# Designing a minibinder for MXAN_1729

How does a small protein grip a surface that mixes a tryptophan ring, the hydrogen-bonding edge of a strand and several positive charges? That is the problem posed by this site on the UPF0386 protein MXAN_1729 from Myxococcus xanthus. Every structure and ranking here comes from computation, not from measurement.

Target sequence: MNVSRKELRVLNVLAQGGRILKHKDENGRLTHVACVTPEGWQLSLCTLEVFQQLKRRKLISSVKGGPYLITRLGLQALCGSSKTR

Starting binder, 70 residues: QIITLRSAADLGKAFRKLDEERPVRVLYLGEWYRARATYERRGDDAWITVRLDDDPDITLTVRAPRRLLQ

Structure prediction before any mutation:
Amino acid sequence: MNVSRKELRVLNVLAQGGRILKHKDENGRLTHVACVTPEGWQLSLCTLEVFQQLKRRKLISSVKGGPYLITRLGLQALCGSSKTR
Amino acid sequence: QIITLRSAADLGKAFRKLDEERPVRVLYLGEWYRARATYERRGDDAWITVRLDDDPDITLTVRAPRRLLQ
């Protein structure tokens, strides 16, 4: 299955040392995410929908509720792409 | 004069007026890009939005310090 352009851009940020942070409401419901580059910028194209797709495909993961980082499968998906910015 | 934004932390002296759009050079994933940056109020918060000239789908944001609104 091909990974979307938006998903590849997020994976590239994570591969370069970025991370994804989650925000939840008082009921534990996920409300938004922030994909943060190494320079401290939030990448706007990383919507909740993009995050959930990456998580469902196991291209990103988190340890003990920490920030989300790229997985080995995510790195393989990124390397299989011909071009990413 | 082009403003250079190495990181989100470099914003303190870059903007003097709300809603001002400025040409910038921004460091993104270790490479420099020409972009346009705007400084916006959203309620009690200020935000800076940087959109790359050659790839406007890449939009970078950061919450700005409140003192930039003054």

In the starting model, the binder's fourth strand pairs with the backbone of target Gln42 and Ser44. Nonpolar binder side chains surround target Trp41, and binder Asp55 forms a salt bridge with target Arg9. Each mutant is made from the best design so far and compared with it, and its substitutions carry forward only if it ranks better.

1. What happens with tyrosine in place of binder Ile58 and tryptophan in place of Leu60? Ile58, in a loop, touches target Arg9 and Arg85, while Leu60, on the fourth strand, lies against target Trp41. The mutant ranks worse. Tyr58 trades target Arg85 for Leu45 and Trp60 adds target Leu43, but contacts with target Val13 and Pro38 are lost elsewhere. The larger rings may shift the fit.

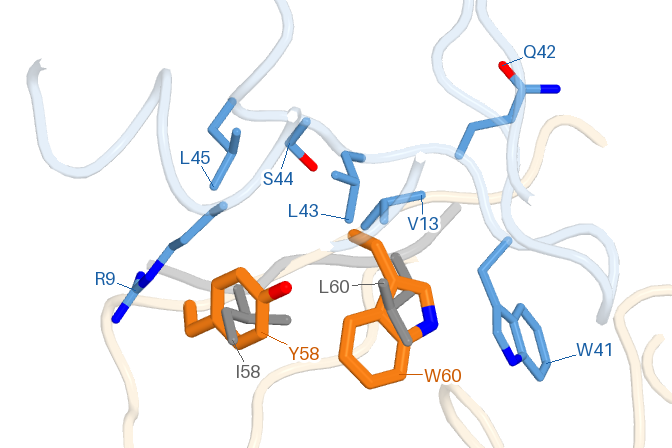
Tyr58 and Trp60 near target Arg9, Trp41, Leu43 and Leu45, with old side chains gray, new ones orange and target residues blue. These views use one predicted model apiece and draw its polar contacts as dashes; the text follows the consensus of the predictions, so the two can differ.

2. How about leucine in place of binder Ser7 and asparagine in place of Leu60? The loop serine grazes target Glu39 and Trp41, and Leu60 rests on that tryptophan. This pair ranks far worse. Leu7 meets Glu39, but Asn60 loses Trp41. A polar amide probably suits this nonpolar spot poorly, although the two substitutions cannot be separated.

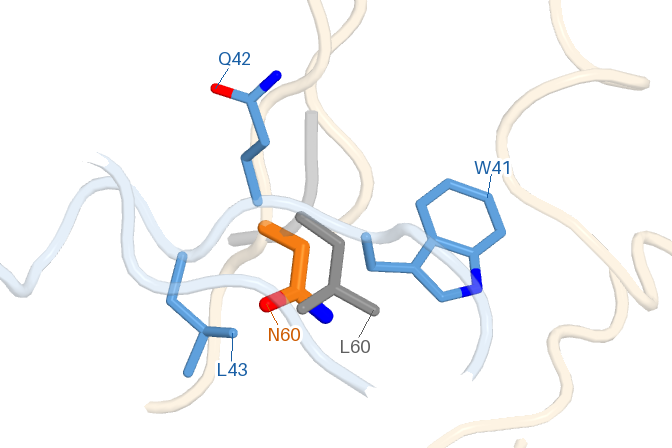
Asparagine in place of Leu60, with target Trp41, Gln42 and Leu43.

3. What do valine in place of Thr59 and serine in place of Thr61 do to the binder's fourth strand? The threonines pair with the backbone of target Ser44 and Gln42, respectively. The ranking hardly moves. Both pairings survive, as backbone bonds can when side chains change, and Ser61 adds a hydrogen bond to Ser44.

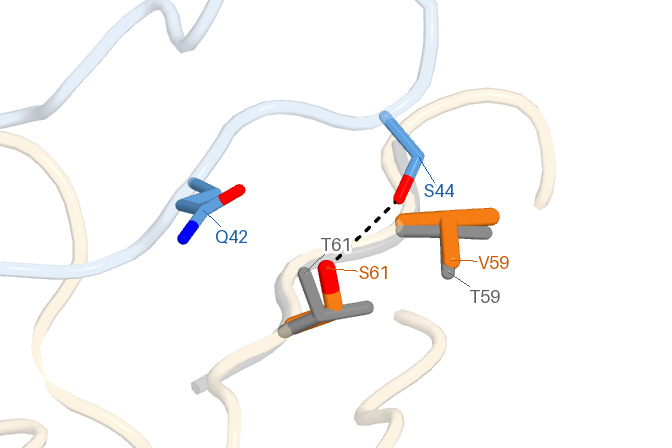
Val59 and Ser61 replacing threonines beside target Gln42 and Ser44.

4. What if serine in place of binder Thr61 comes with phenylalanine in place of Leu5? Thr61 pairs with target Gln42, and Leu5 reaches target Trp41 from a loop. The mutant ranks slightly better, and both substitutions are kept. Ser61 retains the pairing, Phe5 finds no lasting contact, and binder Leu60 gains target Leu43, while binder Ala8 loses its bond to target Glu39. These mixed changes do not explain the small gain.

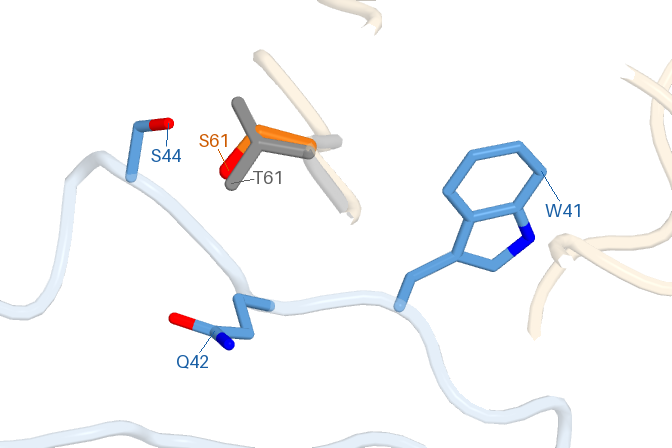
Serine in place of Thr61, with target Trp41, Gln42 and Ser44.

5. How does the binder fare with alanine in place of Leu11 and glutamate in place of Asp57? Leu11, in the first helix, touches target Trp41, while the loop aspartate only brushes target Arg9 and Leu45. It ranks better and becomes the best design so far. Ala11 still touches Trp41, and Glu57 forms salt bridges with target Arg5 and Arg9 while contacting Lys6 and Leu45. Binder Ala8 also regains its bond to target Glu39. Glutamate's longer reach may help, or the smaller alanine may let the helix settle.

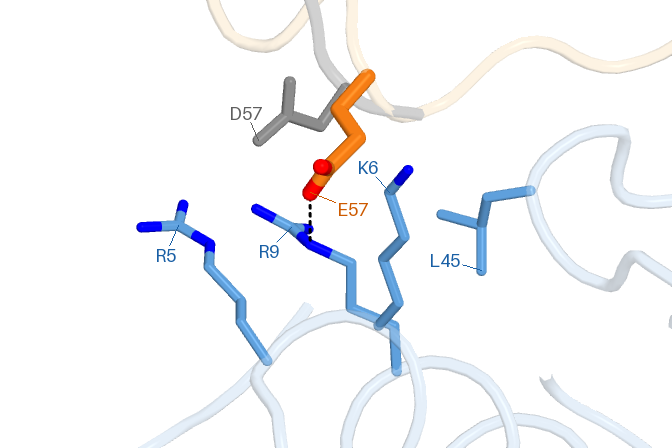
Glutamate in place of Asp57, with target Arg5, Lys6, Arg9 and Leu45.

6. What follows from arginine in place of binder Leu27 and valine in place of Thr59? Leu27, on the first strand, leans on target Glu39, and Thr59 pairs with target Ser44. The result is about level. Val59 keeps the pairing, and Arg27 only skims Glu39 and target Trp41, forming no salt bridge despite its positive charge.

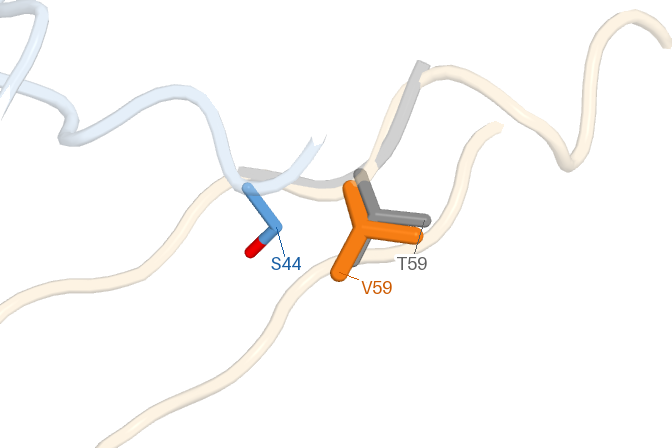
Valine in place of Thr59 beside target Ser44.

7. How does the binder's first strand respond to tyrosine in place of Val26 and histidine in place of Leu27? The old residues touch target Trp41 and Glu39, respectively. This mutant ranks worse. Tyr26 keeps Trp41, but His27 scarcely reaches Glu39, and binder Ala8 loses its hold on target Glu39, Gly40 and Trp41. Although other contacts appear, the added bulk may displace the helix.

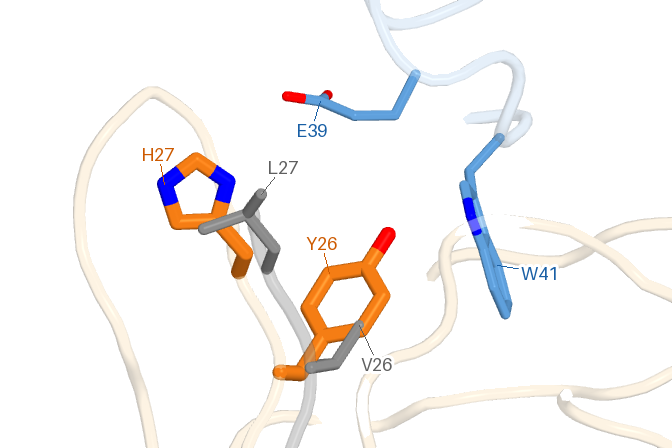
Tyr26 and His27 replacing valine and leucine near target Glu39 and Trp41.

8. What about arginine in place of binder Leu27 with valine in place of Ile48? Leu27 contacts target Glu39, while Ile48, on the third strand, is at the fringe of target Trp41. The ranking stays much the same. Arg27 again makes only glancing contact, and Val48 has no steady partner, suggesting that Ile48 contributes little directly.

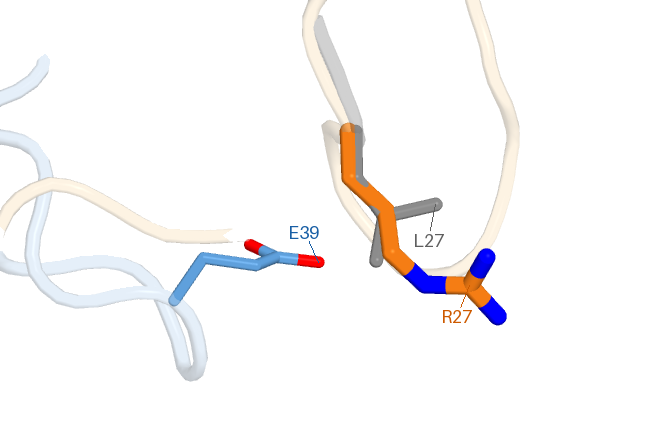
Arginine in place of Leu27 near target Glu39.

9. Where do methionine in place of Ala8 and glutamine in place of Ile58 leave the binder? Ala8, in the first helix, bonds to the backbone of target Glu39 and nestles against Gly40 and Trp41; Ile58 touches target Arg9 and Leu43. They leave it ranking worse. Met8 has no stable contact, and Gln58 only grazes the target. Methionine may be too long or glutamine too polar, and both could contribute.

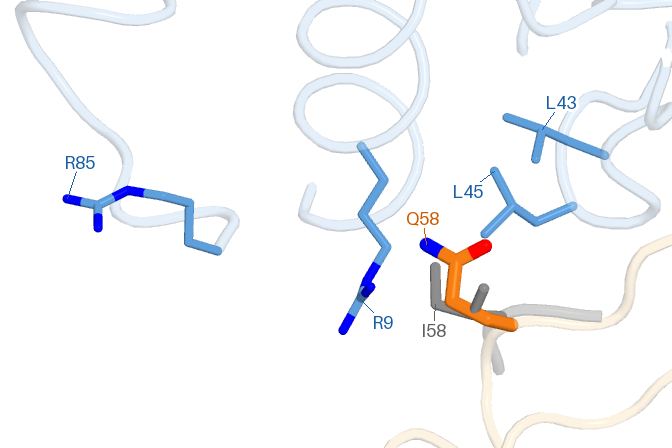
Glutamine in place of Ile58, with target Arg9, Leu43, Leu45 and Arg85.

10. What comes of glutamate in place of binder Gly30 and asparagine in place of Ser61? Both old residues bond through their backbones, the loop glycine to target Glu39 and the serine to target Gln42. The mutant roughly ties with the best design so far. Those bonds persist, and Asn61 adds hydrogen bonds to target Gln42 and Ser44. Such bonds may gain little because they replace bonds to water.

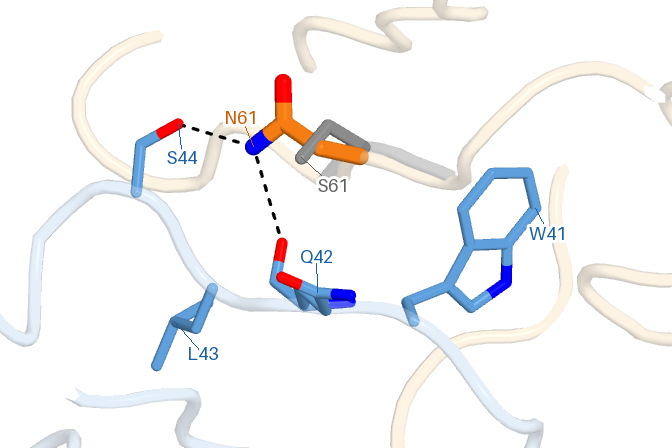
Asparagine in place of Ser61, with target Gln42 and Ser44.

11. How do tyrosine in place of binder Ile48 and alanine in place of Ser61 compare? Ile48 lightly brushes target Trp41, and Ser61 pairs with target Gln42. There is no real change in rank. Tyr48 remains peripheral and Ala61 keeps the backbone bond, so a hydroxyl at position 61 appears dispensable.

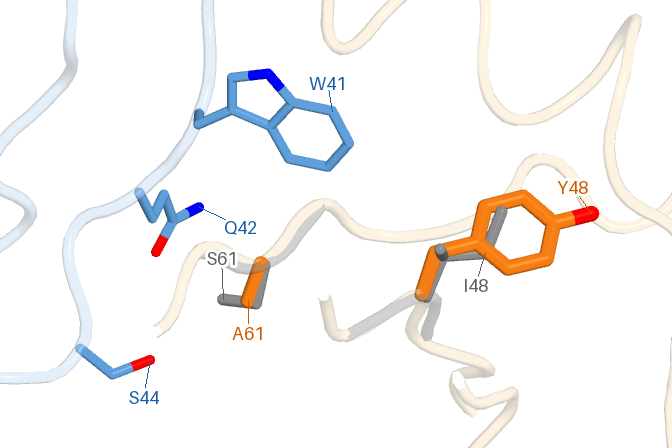
Tyr48 and Ala61 replacing isoleucine and serine, with target Trp41, Gln42 and Ser44.

12. What is the effect of alanine in place of binder Leu27 and aspartate in place of Glu57? Leu27 touches target Glu39, while Glu57 makes salt bridges with target Arg5 and Arg9. The mutant ranks about the same. Both shorter side chains make only faint contact and the position 57 bridges vanish, which cautions against crediting them for the gain in mutant 5.

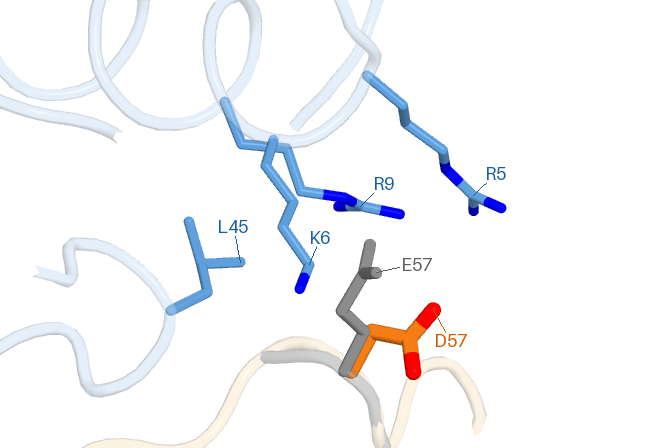
Aspartate in place of Glu57, with target Arg5, Lys6, Arg9 and Leu45.

13. What happens with arginine in place of binder Ser7 and isoleucine in place of Ala8? Ser7 skirts target Glu39 and Trp41, while Ala8 bonds to Glu39 and touches target Gly40 and Trp41. The ranking holds steady. Arg7 has no consistent partner, and Ile8 loses the backbone bond but keeps Gly40 and Trp41. Unlike methionine, it preserves that packing, which may be why it is tolerated.

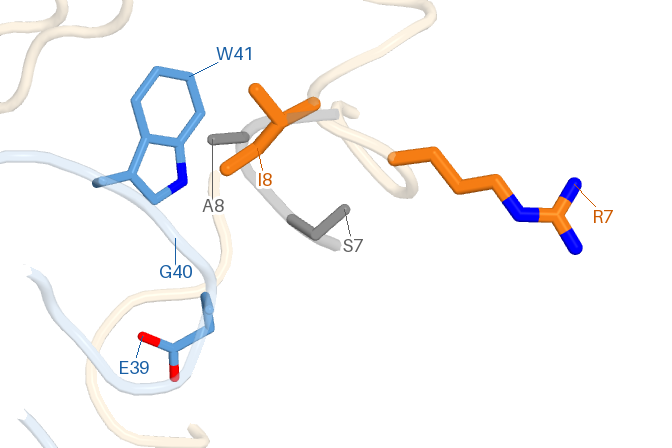
Arg7 and Ile8 replacing serine and alanine near target Glu39, Gly40 and Trp41.

14. What if aspartate in place of binder Glu57 is paired with valine in place of Thr59? Glu57 bridges to target Arg5 and Arg9, and Thr59 bonds to target Ser44. The two designs rank about equally. Val59 preserves the strand pairing while Asp57 gives up the bridges, further evidence that they are optional.

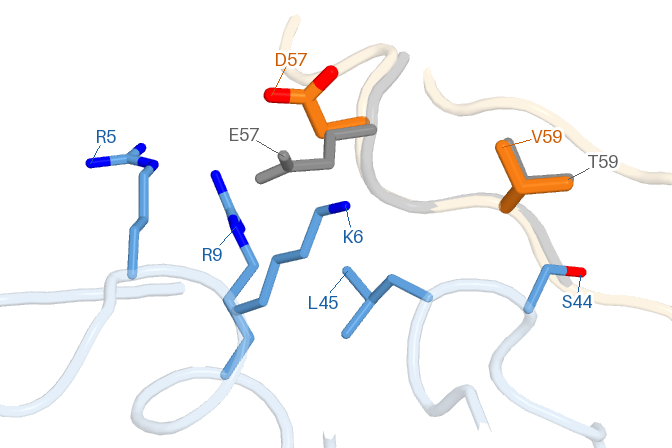
Asp57 and Val59 replacing glutamate and threonine, with target Arg5, Arg9 and Ser44.

15. How does this binder loop take tyrosine in place of Asp55 and phenylalanine in place of Glu57? Asp55 now forms salt bridges with target Arg9 and Arg85, and Glu57 with target Arg5 and Arg9. The mutant ranks far worse. Tyr55 loses steady contact, and Phe57 merely rests against Arg9. Since shortening Glu57 is tolerated, the likely cost is losing Asp55, or both negative charges together, opposite a positive patch.

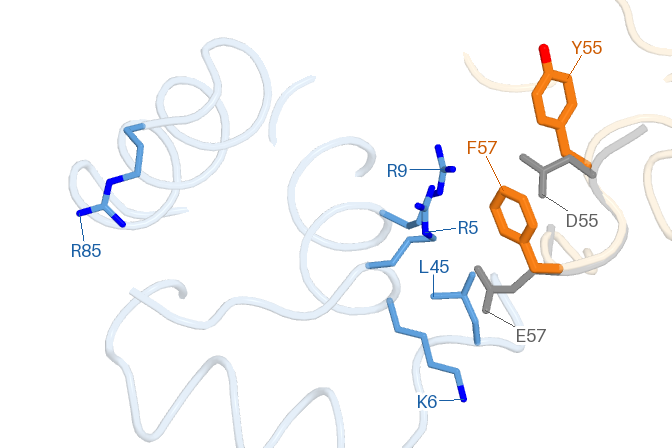
Tyr55 and Phe57 replacing the acids, with target Arg5, Arg9 and Arg85.

16. What do glycine in place of Arg16 and arginine in place of Lys17 do in the binder's first helix? Neither old residue has a regular partner on the target. The rank is essentially unchanged. The new residues have none either, consistent with positions outside the interface.

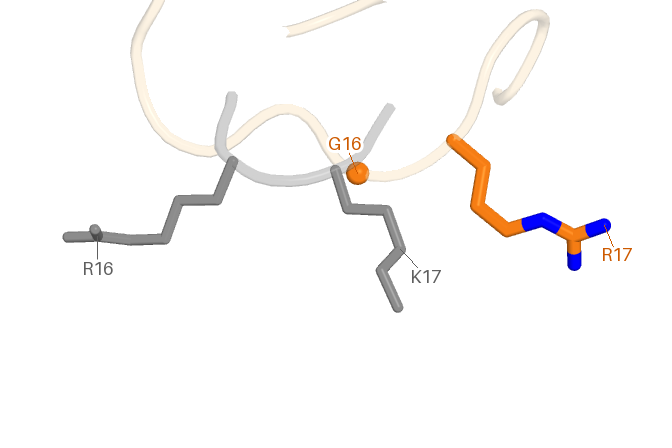
Gly16 and Arg17, with the old binder overlaid on the new pose and no target residue close enough to draw.

17. How about aspartate in place of binder Tyr33 and isoleucine in place of Leu60? Tyr33, on the second strand, lies against target Arg85, and Leu60 against target Trp41. The mutant comes out about even. Asp33 and binder Glu31 form salt bridges with Arg85, and Ile60 holds Trp41 while adding target Leu43. Lost contacts with target Val13, Gln16 and Pro38 may offset those gains.

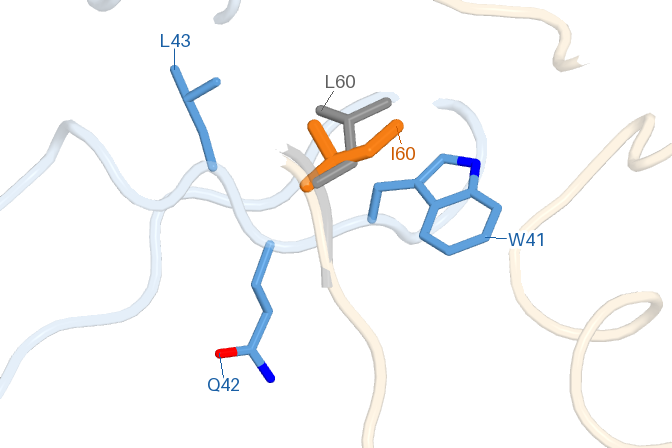
Isoleucine in place of Leu60, with target Trp41, Gln42 and Leu43.

18. What results from arginine in place of binder Leu27 and proline in place of Arg34? Leu27 touches target Glu39, while Arg34, on the second strand, has no steady contact with the target. This mutant ranks better, and both substitutions are kept. Arg27 lies against Glu39 and Pro34 stays off the interface, so the contacts offer no explanation. Arg27 brings no gain in mutants 6 and 8, which hints that proline, alone or with it, helps by restricting the backbone.

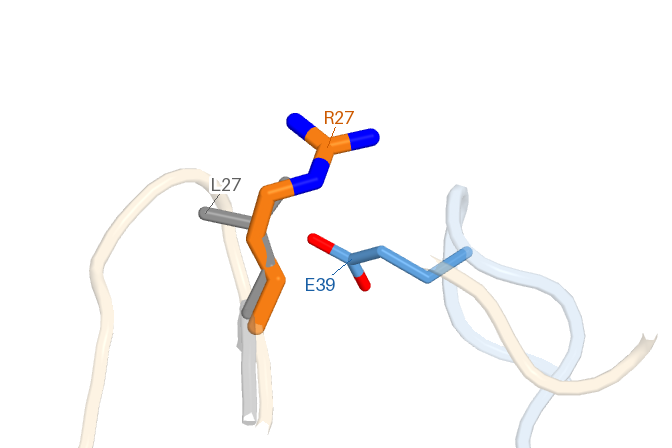
Arginine in place of Leu27 beside target Glu39.

Mutant 18 is the best design overall. It carries Phe5, Ala11, Arg27, Pro34, Glu57 and Ser61, ranks far better than the start, and has a confidently predicted interface.

Final sequence: QIITFRSAADAGKAFRKLDEERPVRVRYLGEWYPARATYERRGDDAWITVRLDDDPEITLSVRAPRRLLQ

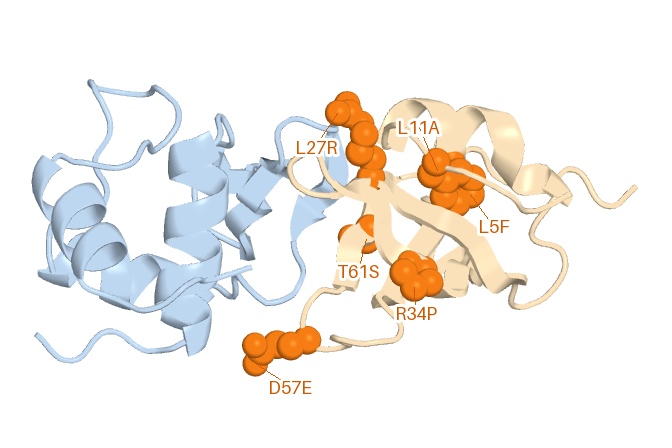
The final complex, with the target pale blue, the binder pale orange and side chains that differ from the start as orange spheres.

The predictions favor a close nonpolar enclosure for target Trp41, supplied in the final model by binder Phe5, Ala8, Ala11, Val26, Val50, Leu60 and Val62. Leucine or isoleucine suits position 60, and alanine or isoleucine suits position 8. Binder Tyr28 and Leu29 extend the interface over target Val13, Thr37 and Pro38, while binder Ile58 covers target Arg9 and Leu43.

They also favor backbone pairing from binder positions 59 and 61 to target Ser44 and Gln42, where several small side chains serve. Opposite target Arg5, Arg9 and Arg85, they favor an acidic binder loop, with aspartate at 55 and either acid at 57.

The warnings all come from paired substitutions, so individual blame is uncertain. The predictions argue most strongly against replacing both of those loop acids with aromatic rings, and against a polar residue at binder position 60. They also disfavor mutants with bulky rings at 26 and 27 or at 58 and 60, and methionine at 8 combined with glutamine at 58.